# Nanobody substitutions against a Paenibacillus PLAT domain-containing protein

Target, a PLAT domain-containing protein from Paenibacillus: MIKKFSAILLTGVLAMSLATSAYAANESLQVISEPGEDNTAGSISGQDKEGKFTFFTTQSGGLNYAKAAVLSSCGGAPIDLEIKGVGSITKAIKLSSSCTYKVRLWNETGGTAKAFLRNWE

Starting nanobody, numbered sequentially along its chain: EVQLVESGGGVVQPGGSLRLSCAASGFTFSSADLWWYRQAAGIERELIASIWDDGIIHYVDSVKGRFTISRDNSENTMYLQMNSLRAEDTGLYYCAKYGFRPSSGTGGWKVDYYWGQGTLVTVSS

Predicted structure:
């Protein structure tokens, strides 16, 4: 597929090019779930490069249990992470520019859980 | 119980058109992300298109420009309009939804597909 530059002057790119170009934008999202909540945040696009998915739980007086997932508009198996206790997980994840992504965060018990997804390293 | 029921499959000649429907029940349709997959004999299911609750749509390259996905939240139904059909479009067409399924043990969940039973599309002369 040939990339085209349009006659758009917004980027300072010379508009006489025949290729289409779009800005790759750094995007991120955050989801927070209190115990008993199941929240979803979305959507962001990929940039055909490595991004990061971070998921953590916080201190409580009892048992912690939470799960987080990244879902893609392009289908396939989600990235599905689980934390029992207080902890954090960070995963590098390649995010395609042809897909958009959501994060779902289910928090059964314990302290607040948070998850972040960003489309850059 | 989540149910997805596909309909609208049939036999058409190359270049023909079909409109598939996916009737859904057992969940809040307007909040769900939905997918069409197809499966030809002897191969794994392949993604065709997706439509998310916020209107984001994705098509695989092989169907772009020929297929149109849509949804009608008042009828709890997703559609796939298939034009300019080719022999390689022959297969079982499934609608799908990711959802929570109970996992064994602590009463947690996992993300997994719910599938319909499929509707057969045959493109032959």
């Amino acid at each position: 597929m040939i990339k085209k530059f349009s006659a758009i002057l917004l980027t300072g790119v010379l508009a006489m090019s025949l290729a289409t170009s779009a800005y790759a934008a750094n995007e991120s999202l955050q989801v927070i779930s209190e115990p008993g909540e199941d929240n979803t945040a979305g959507s962001i696009s990929g940039q055909d490069k490595e991004g990061k998915f971070t998921f953590f739980t916080t201190q409580s007086g009892g048992l912690n249990y939470a799960k987080a997932a990244v879902l893609s508009s392009c289908g396939g198996a989600p990235i599905d992470l689980e934390i029992k206790g207080v902890g954090s997980i960070t995963k590098a994840i390649k995010l395609s520019s042809s897909c958009t992504y959501k994060v779902r965060l289910w928090n059964e018990t314990g302290g607040t859980a948070k998850a972040f997804l960003r489309n850059w390293e | 119980e989540v149910q997805l029921v596909e309909s609208g499959g049939g036999v058409v000649q190359p270049g023909g058109s079909l409109r598939l429907s996916c009737a859904a029940s057992g969940f809040t349709f307007s909040s769900a992300d939905l997918w069409w997959y197809r499966q030809a004999a002897g191969i794994e299911r392949e993604l065709i298109a997706s439509i998310w609750d916020d209107g984001i749509i994705h098509y695989v390259d092989s169907v772009k420009g020929r297929f149109t996905i849509s949804r009608d939240n008042s009828e709890n139904t997703m559609y796939l309009q298939m034009n300019s059909l080719r022999a390689e479009d022959t297969g079982l067409y499934y609608c799908a939804k990711y959802g929570f399924r109970p996992s064994s043990g602590t009463g947690g969940w996992k993300v997994d597909y719910y599938w319909g039973q499929g509707t057969l599309v045959t493109v032959s002369s």

However plausible, the structures and binding effects described here are computed, not measured.

## D to L at position 53, D to F at position 54

What happens when two CDR2 acids become hydrophobic? Predicted binding is essentially unchanged, and the start remains the running best. D53's salt bridge to target K102 disappears, W52 loses target S43, and neither new residue makes a lasting contact. The contacts do not explain this tolerance.

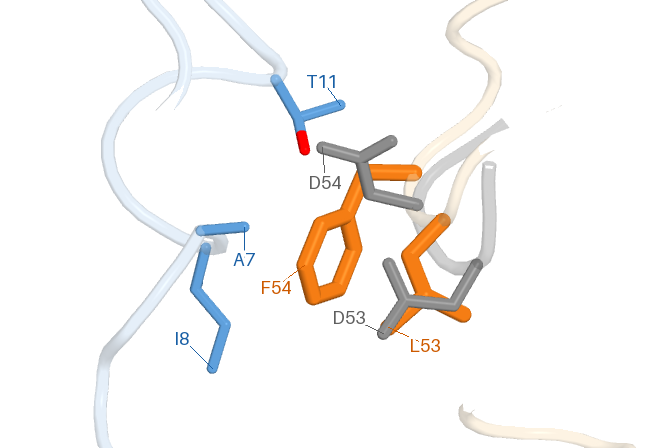
Substitutions to L53 and F54 near target A7, I8 and T11, with the old binder overlaid on the new pose (old side chains gray, new orange, target blue). In every panel, a dashed line is a polar contact in that particular model; the text follows the consensus of the predictions, so the two can differ.

## H to A at position 58, Y to W at position 98

How does shrinking a CDR2 residue combine with enlarging one in CDR3? Predicted affinity falls. H58 normally meets target S73, C74 and S98, while Y98 lies against target L71 and P78. The variant cannot be placed reliably, so its contacts are unknown.

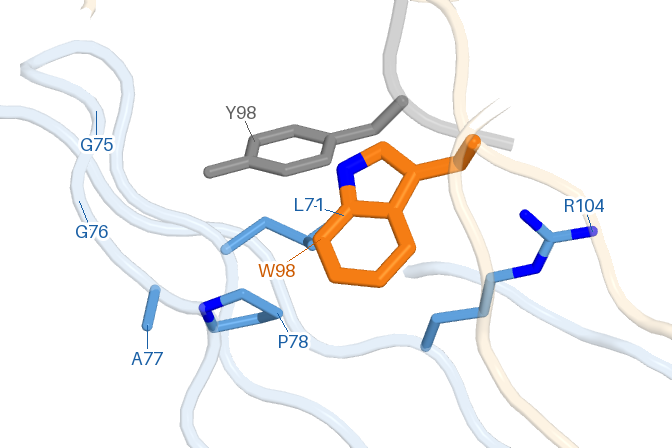
Y to W at position 98, near target L71, P78 and R104.

## W to T at position 52, W to Y at position 109

What follows from replacing two tryptophans? The modelled interface deteriorates, leaving no dependable pose. In the running best, CDR2's W52 spans target S43, S72, S73 and T100 through K102, and CDR3's W109 rests on target K67 and W106. Smaller side chains may cover these surfaces poorly.

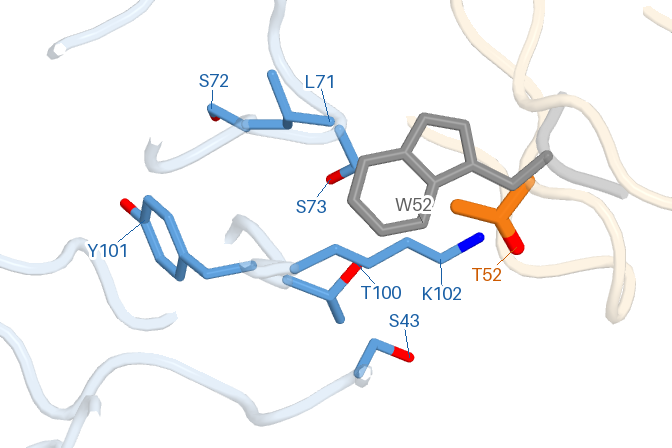
W to T at position 52, near target S72, Y101 and K102.

## S to T at position 50, D to Y at position 53

How does extra bulk in CDR2 fare? It is predicted to diminish binding. S50 originally hydrogen-bonds to the backbone of target S73, and D53 pairs with target K102. The new contacts are uncertain, though crowding is possible at either site.

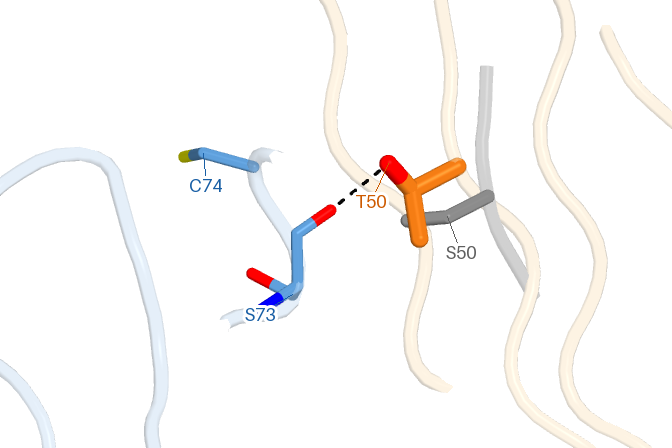
S to T at position 50, beside target S73 and C74.

## G to I at position 107, Y to K at position 113

What do a branched side chain and a positive charge do in CDR3? Predicted binding is reduced, with no clear docking arrangement. G107 has no regular partner, but Y113 hydrogen-bonds to the backbone of target G76. Losing that bond or glycine's flexibility could be responsible.

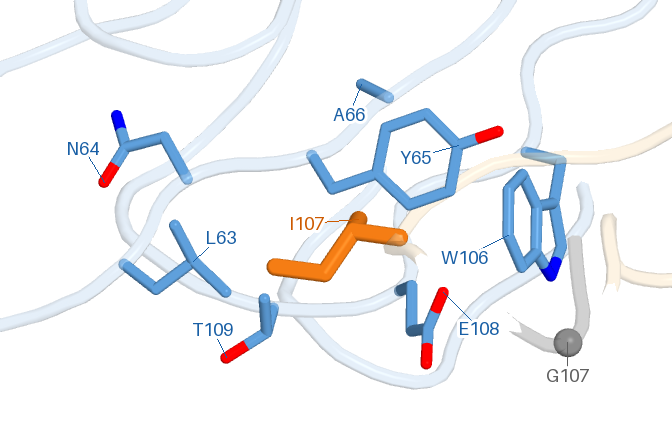
G to I at position 107, overlaid on the earlier pose near target Y65, W106 and E108.

## W to F at position 35, W to Y at position 52

What if two aromatic residues shrink but stay aromatic? Predicted affinity falls, and the pose becomes uncertain. CDR1's W35 only grazes target S72, S73 and G75, whereas W52 covers a broad patch. Ring size may matter, although neither substitution is isolated.

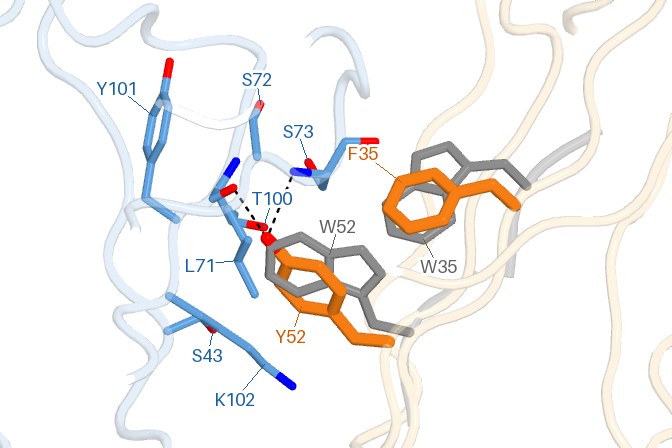
Substitutions to F35 and Y52, near target S72, S73 and K102.

## W to S at position 52, K to D at position 110

What comes of removing a CDR2 ring and reversing a CDR3 charge? The modelled interface deteriorates and its geometry is unresolved. Serine probably cannot replace W52's packing. K110 only skims target K67 and D80, so its part is harder to judge.

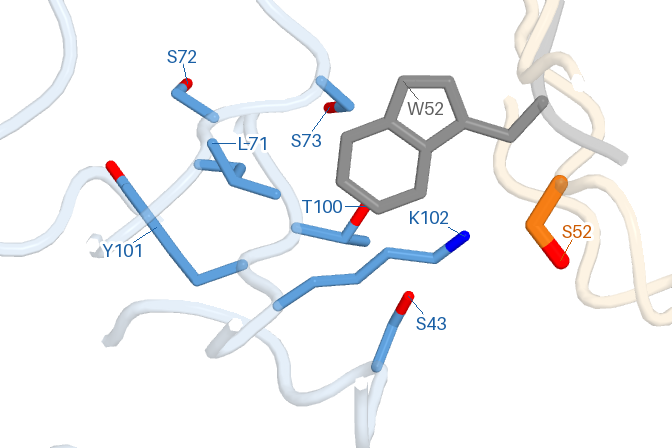
W to S at position 52, near target S43, T100 and K102.

## D to Y at position 53

What does this CDR2 substitution do alone? Predicted binding is reduced, with no trustworthy pose. Tyrosine cannot form the salt bridge to target K102, but neither can leucine, which is tolerated alongside F54. Tyrosine's shape may therefore matter more than the lost charge.

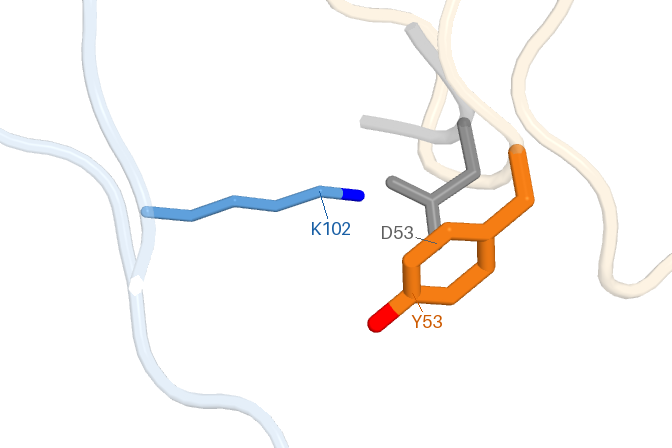
D to Y at position 53, beside target K102.

## H to N at position 58

How does an amide compare with histidine in CDR2? Predicted affinity falls. H58 lies against target S73 and C74 and hydrogen-bonds to the backbone of target S98. Asparagine's contacts are undetermined, but the result suggests that polarity alone cannot replace the ring.

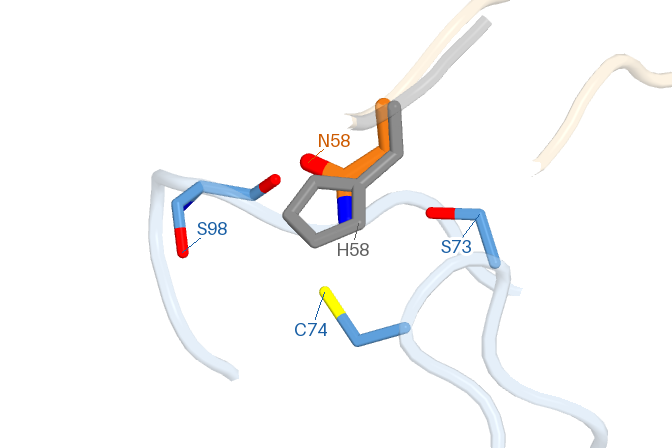
H to N at position 58, near target S73, C74 and S98.

## S to R at position 31, G to T at position 108

What do larger side chains in CDR1 and CDR3 bring? The modelled interface improves, and this variant becomes the running best. Neither S31 nor R31 holds a steady contact here, and position 108 trades a faint touch on target Y65 for others on target E82 and K84. Binder W52 and F100 even lose packing against target S43 and R104, respectively, so the contacts leave the gain unexplained.

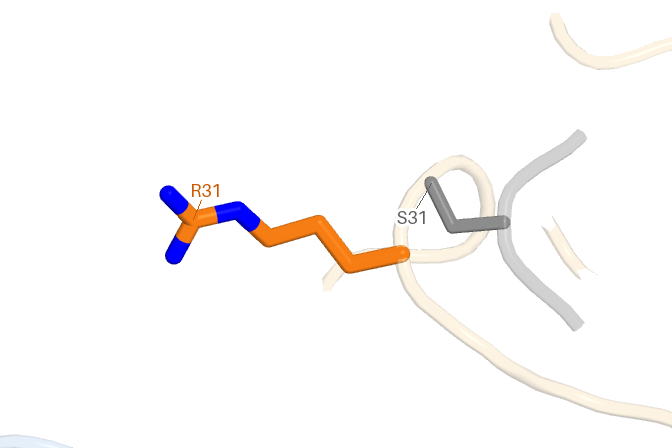
S to R at position 31, with no target residue close enough to draw.

## I to T at position 56, G to D at position 107

What is the effect of added polarity in CDR2 and CDR3? The pair is predicted to boost binding, and both substitutions are carried forward. T56 rests on target T100 as isoleucine does, while D107, like glycine, has no stable partner. Binder Y113 gains packing against target G76, so the benefit may be indirect.

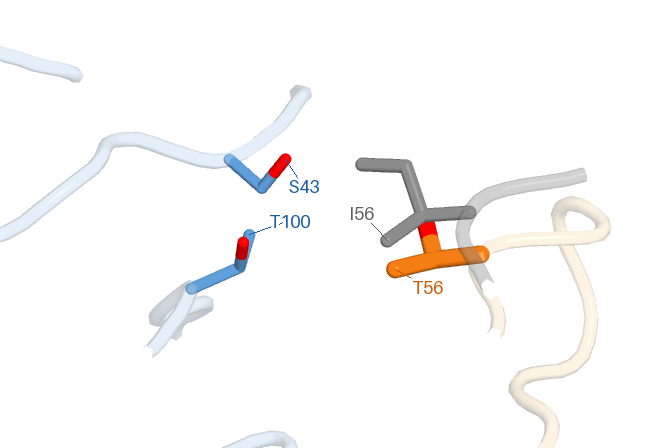
I to T at position 56, near target S43 and T100.

## Y to F at position 98

What happens when this CDR3 ring loses its hydroxyl? Predicted affinity rises sharply, giving a new running best. The ring keeps target A69, L71 and P78 and exchanges target W106 for R104. Binder D33 gains target L71 and binder F100 gains target D38 and A69, although binder W35 loses target G75. This largely nonpolar patch probably suits phenylalanine because burying a hydroxyl without a hydrogen-bond partner is costly.

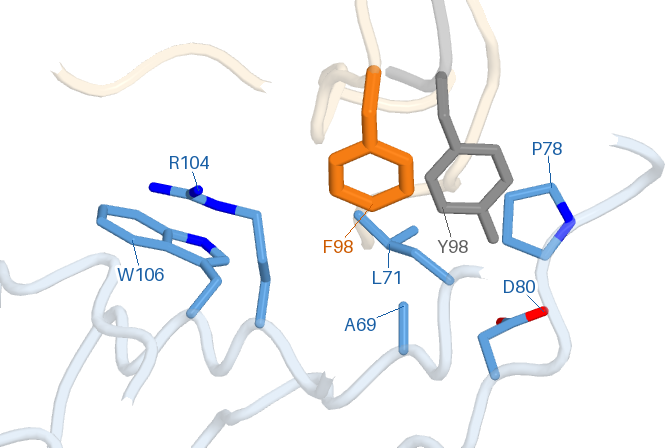
Y to F at position 98, among target A69, L71, P78 and R104.

## R to K at position 31, T to S at position 56

How do conservative substitutions in CDR1 and CDR2 fare? Predicted binding is reduced, so neither is kept. In the running best, R31 now hydrogen-bonds to the backbone of target D38 and, through its own backbone, to target R104, despite their like charges. K31 keeps only the latter bond, and S56 loses target T100. Arginine's guanidinium and threonine's methyl group may each contribute.

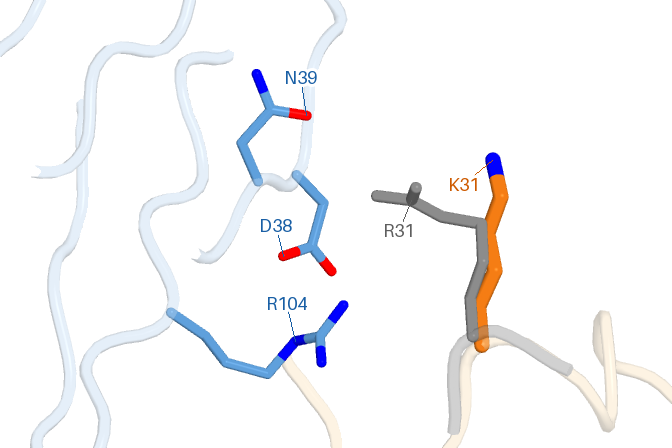
R to K at position 31, near target D38, N39 and R104.

## S to W at position 50, W to L at position 109

What if CDR2 gains a tryptophan while CDR3 loses one? The modelled interface deteriorates severely, and no reliable pose emerges. S50 sits against target S73, where tryptophan may not fit. W109 now lies against target Y65, W106 and E108 and hydrogen-bonds to E108, a combination leucine is unlikely to reproduce.

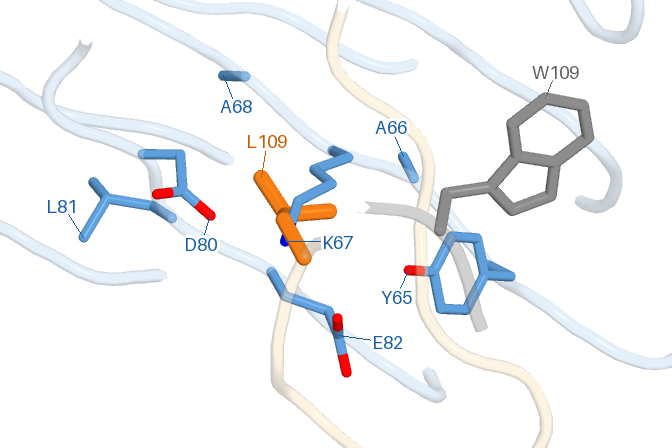
W to L at position 109, overlaid on the earlier pose near target Y65, K67 and E82.

## F to Y at position 98, T to G at position 108

What does restoring two starting CDR3 residues do? Predicted affinity falls steeply. Y98 loses target R104, and G108 gives up the packing T108 now makes against target Y65 and E82. Binder D53's salt bridge to target R104 also disappears. Given the earlier single substitution at position 98, the returning hydroxyl probably explains much of the decline.

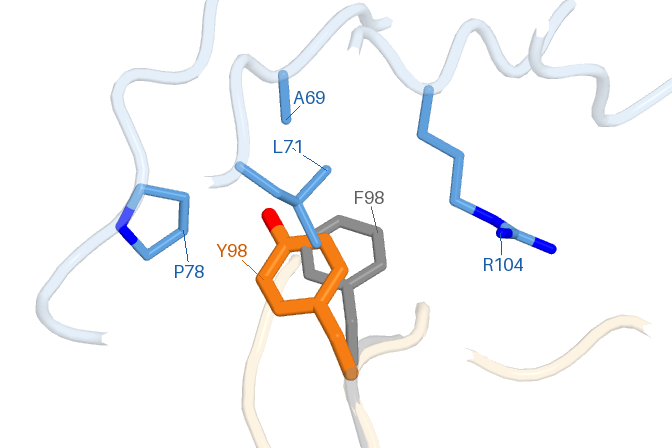
F to Y at position 98, among target A69, L71, P78 and R104.

## R to S at position 31, F to Y at position 100

How does a shorter CDR1 side chain combine with an added CDR3 hydroxyl? The pair is predicted to diminish binding greatly, and the running best stands. S31 loses the hydrogen bonds to target D38 and R104. Y100 retains target D38 and W106 but loses K67, A69 and R104. Either loss could drive the outcome.

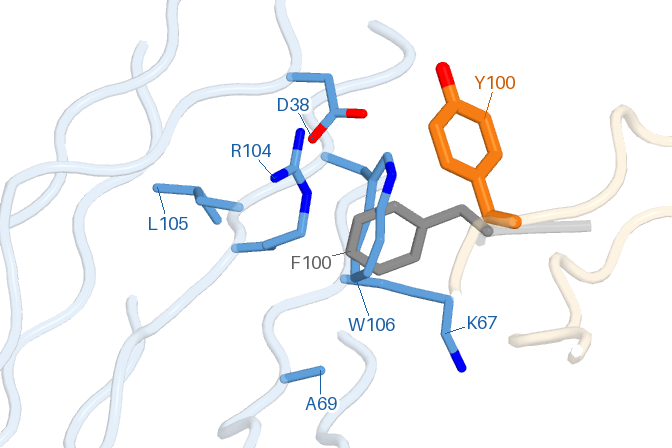
F to Y at position 100, near target D38, K67, R104 and W106.

## The overall best design

The best design carries R31, T56, F98, D107 and T108, and its predicted binding is greatly improved over the start.

Its sequence: EVQLVESGGGVVQPGGSLRLSCAASGFTFSRADLWWYRQAAGIERELIASIWDDGTIHYVDSVKGRFTISRDNSENTMYLQMNSLRAEDTGLYYCAKFGFRPSSGTDTWKVDYYWGQGTLVTVSS

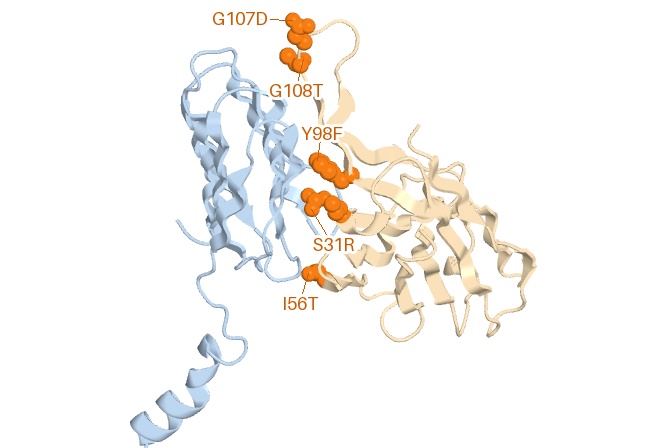
The final complex, with the target pale blue, the binder pale orange and side chains that differ from the start as orange spheres.

## What this target wants from a binder

The predictions favor aromatic packing from CDR3. The clearest preference is for phenylalanine over tyrosine at binder position 98, against target A69, L71 and P78. F100 and W109 extend the packing across target W106, and Y113 bonds to the backbone of target G76, though support for these three comes from paired substitutions.

In CDR2, they favor a broad tryptophan at 52, a histidine ring at 58 and probably a small serine at 50, all around target S73. Binder D33 and D53 complement target K102 and R104, although the charge at 53 is not always required. R31, T56, D107 and T108 are worth retaining, with their individual contributions unresolved.

The predictions argue against tyrosine at 53 or 98 and asparagine at 58. More tentatively, they disfavor smaller residues at 52 or 109, bulk at 50 and a hydroxyl at 100.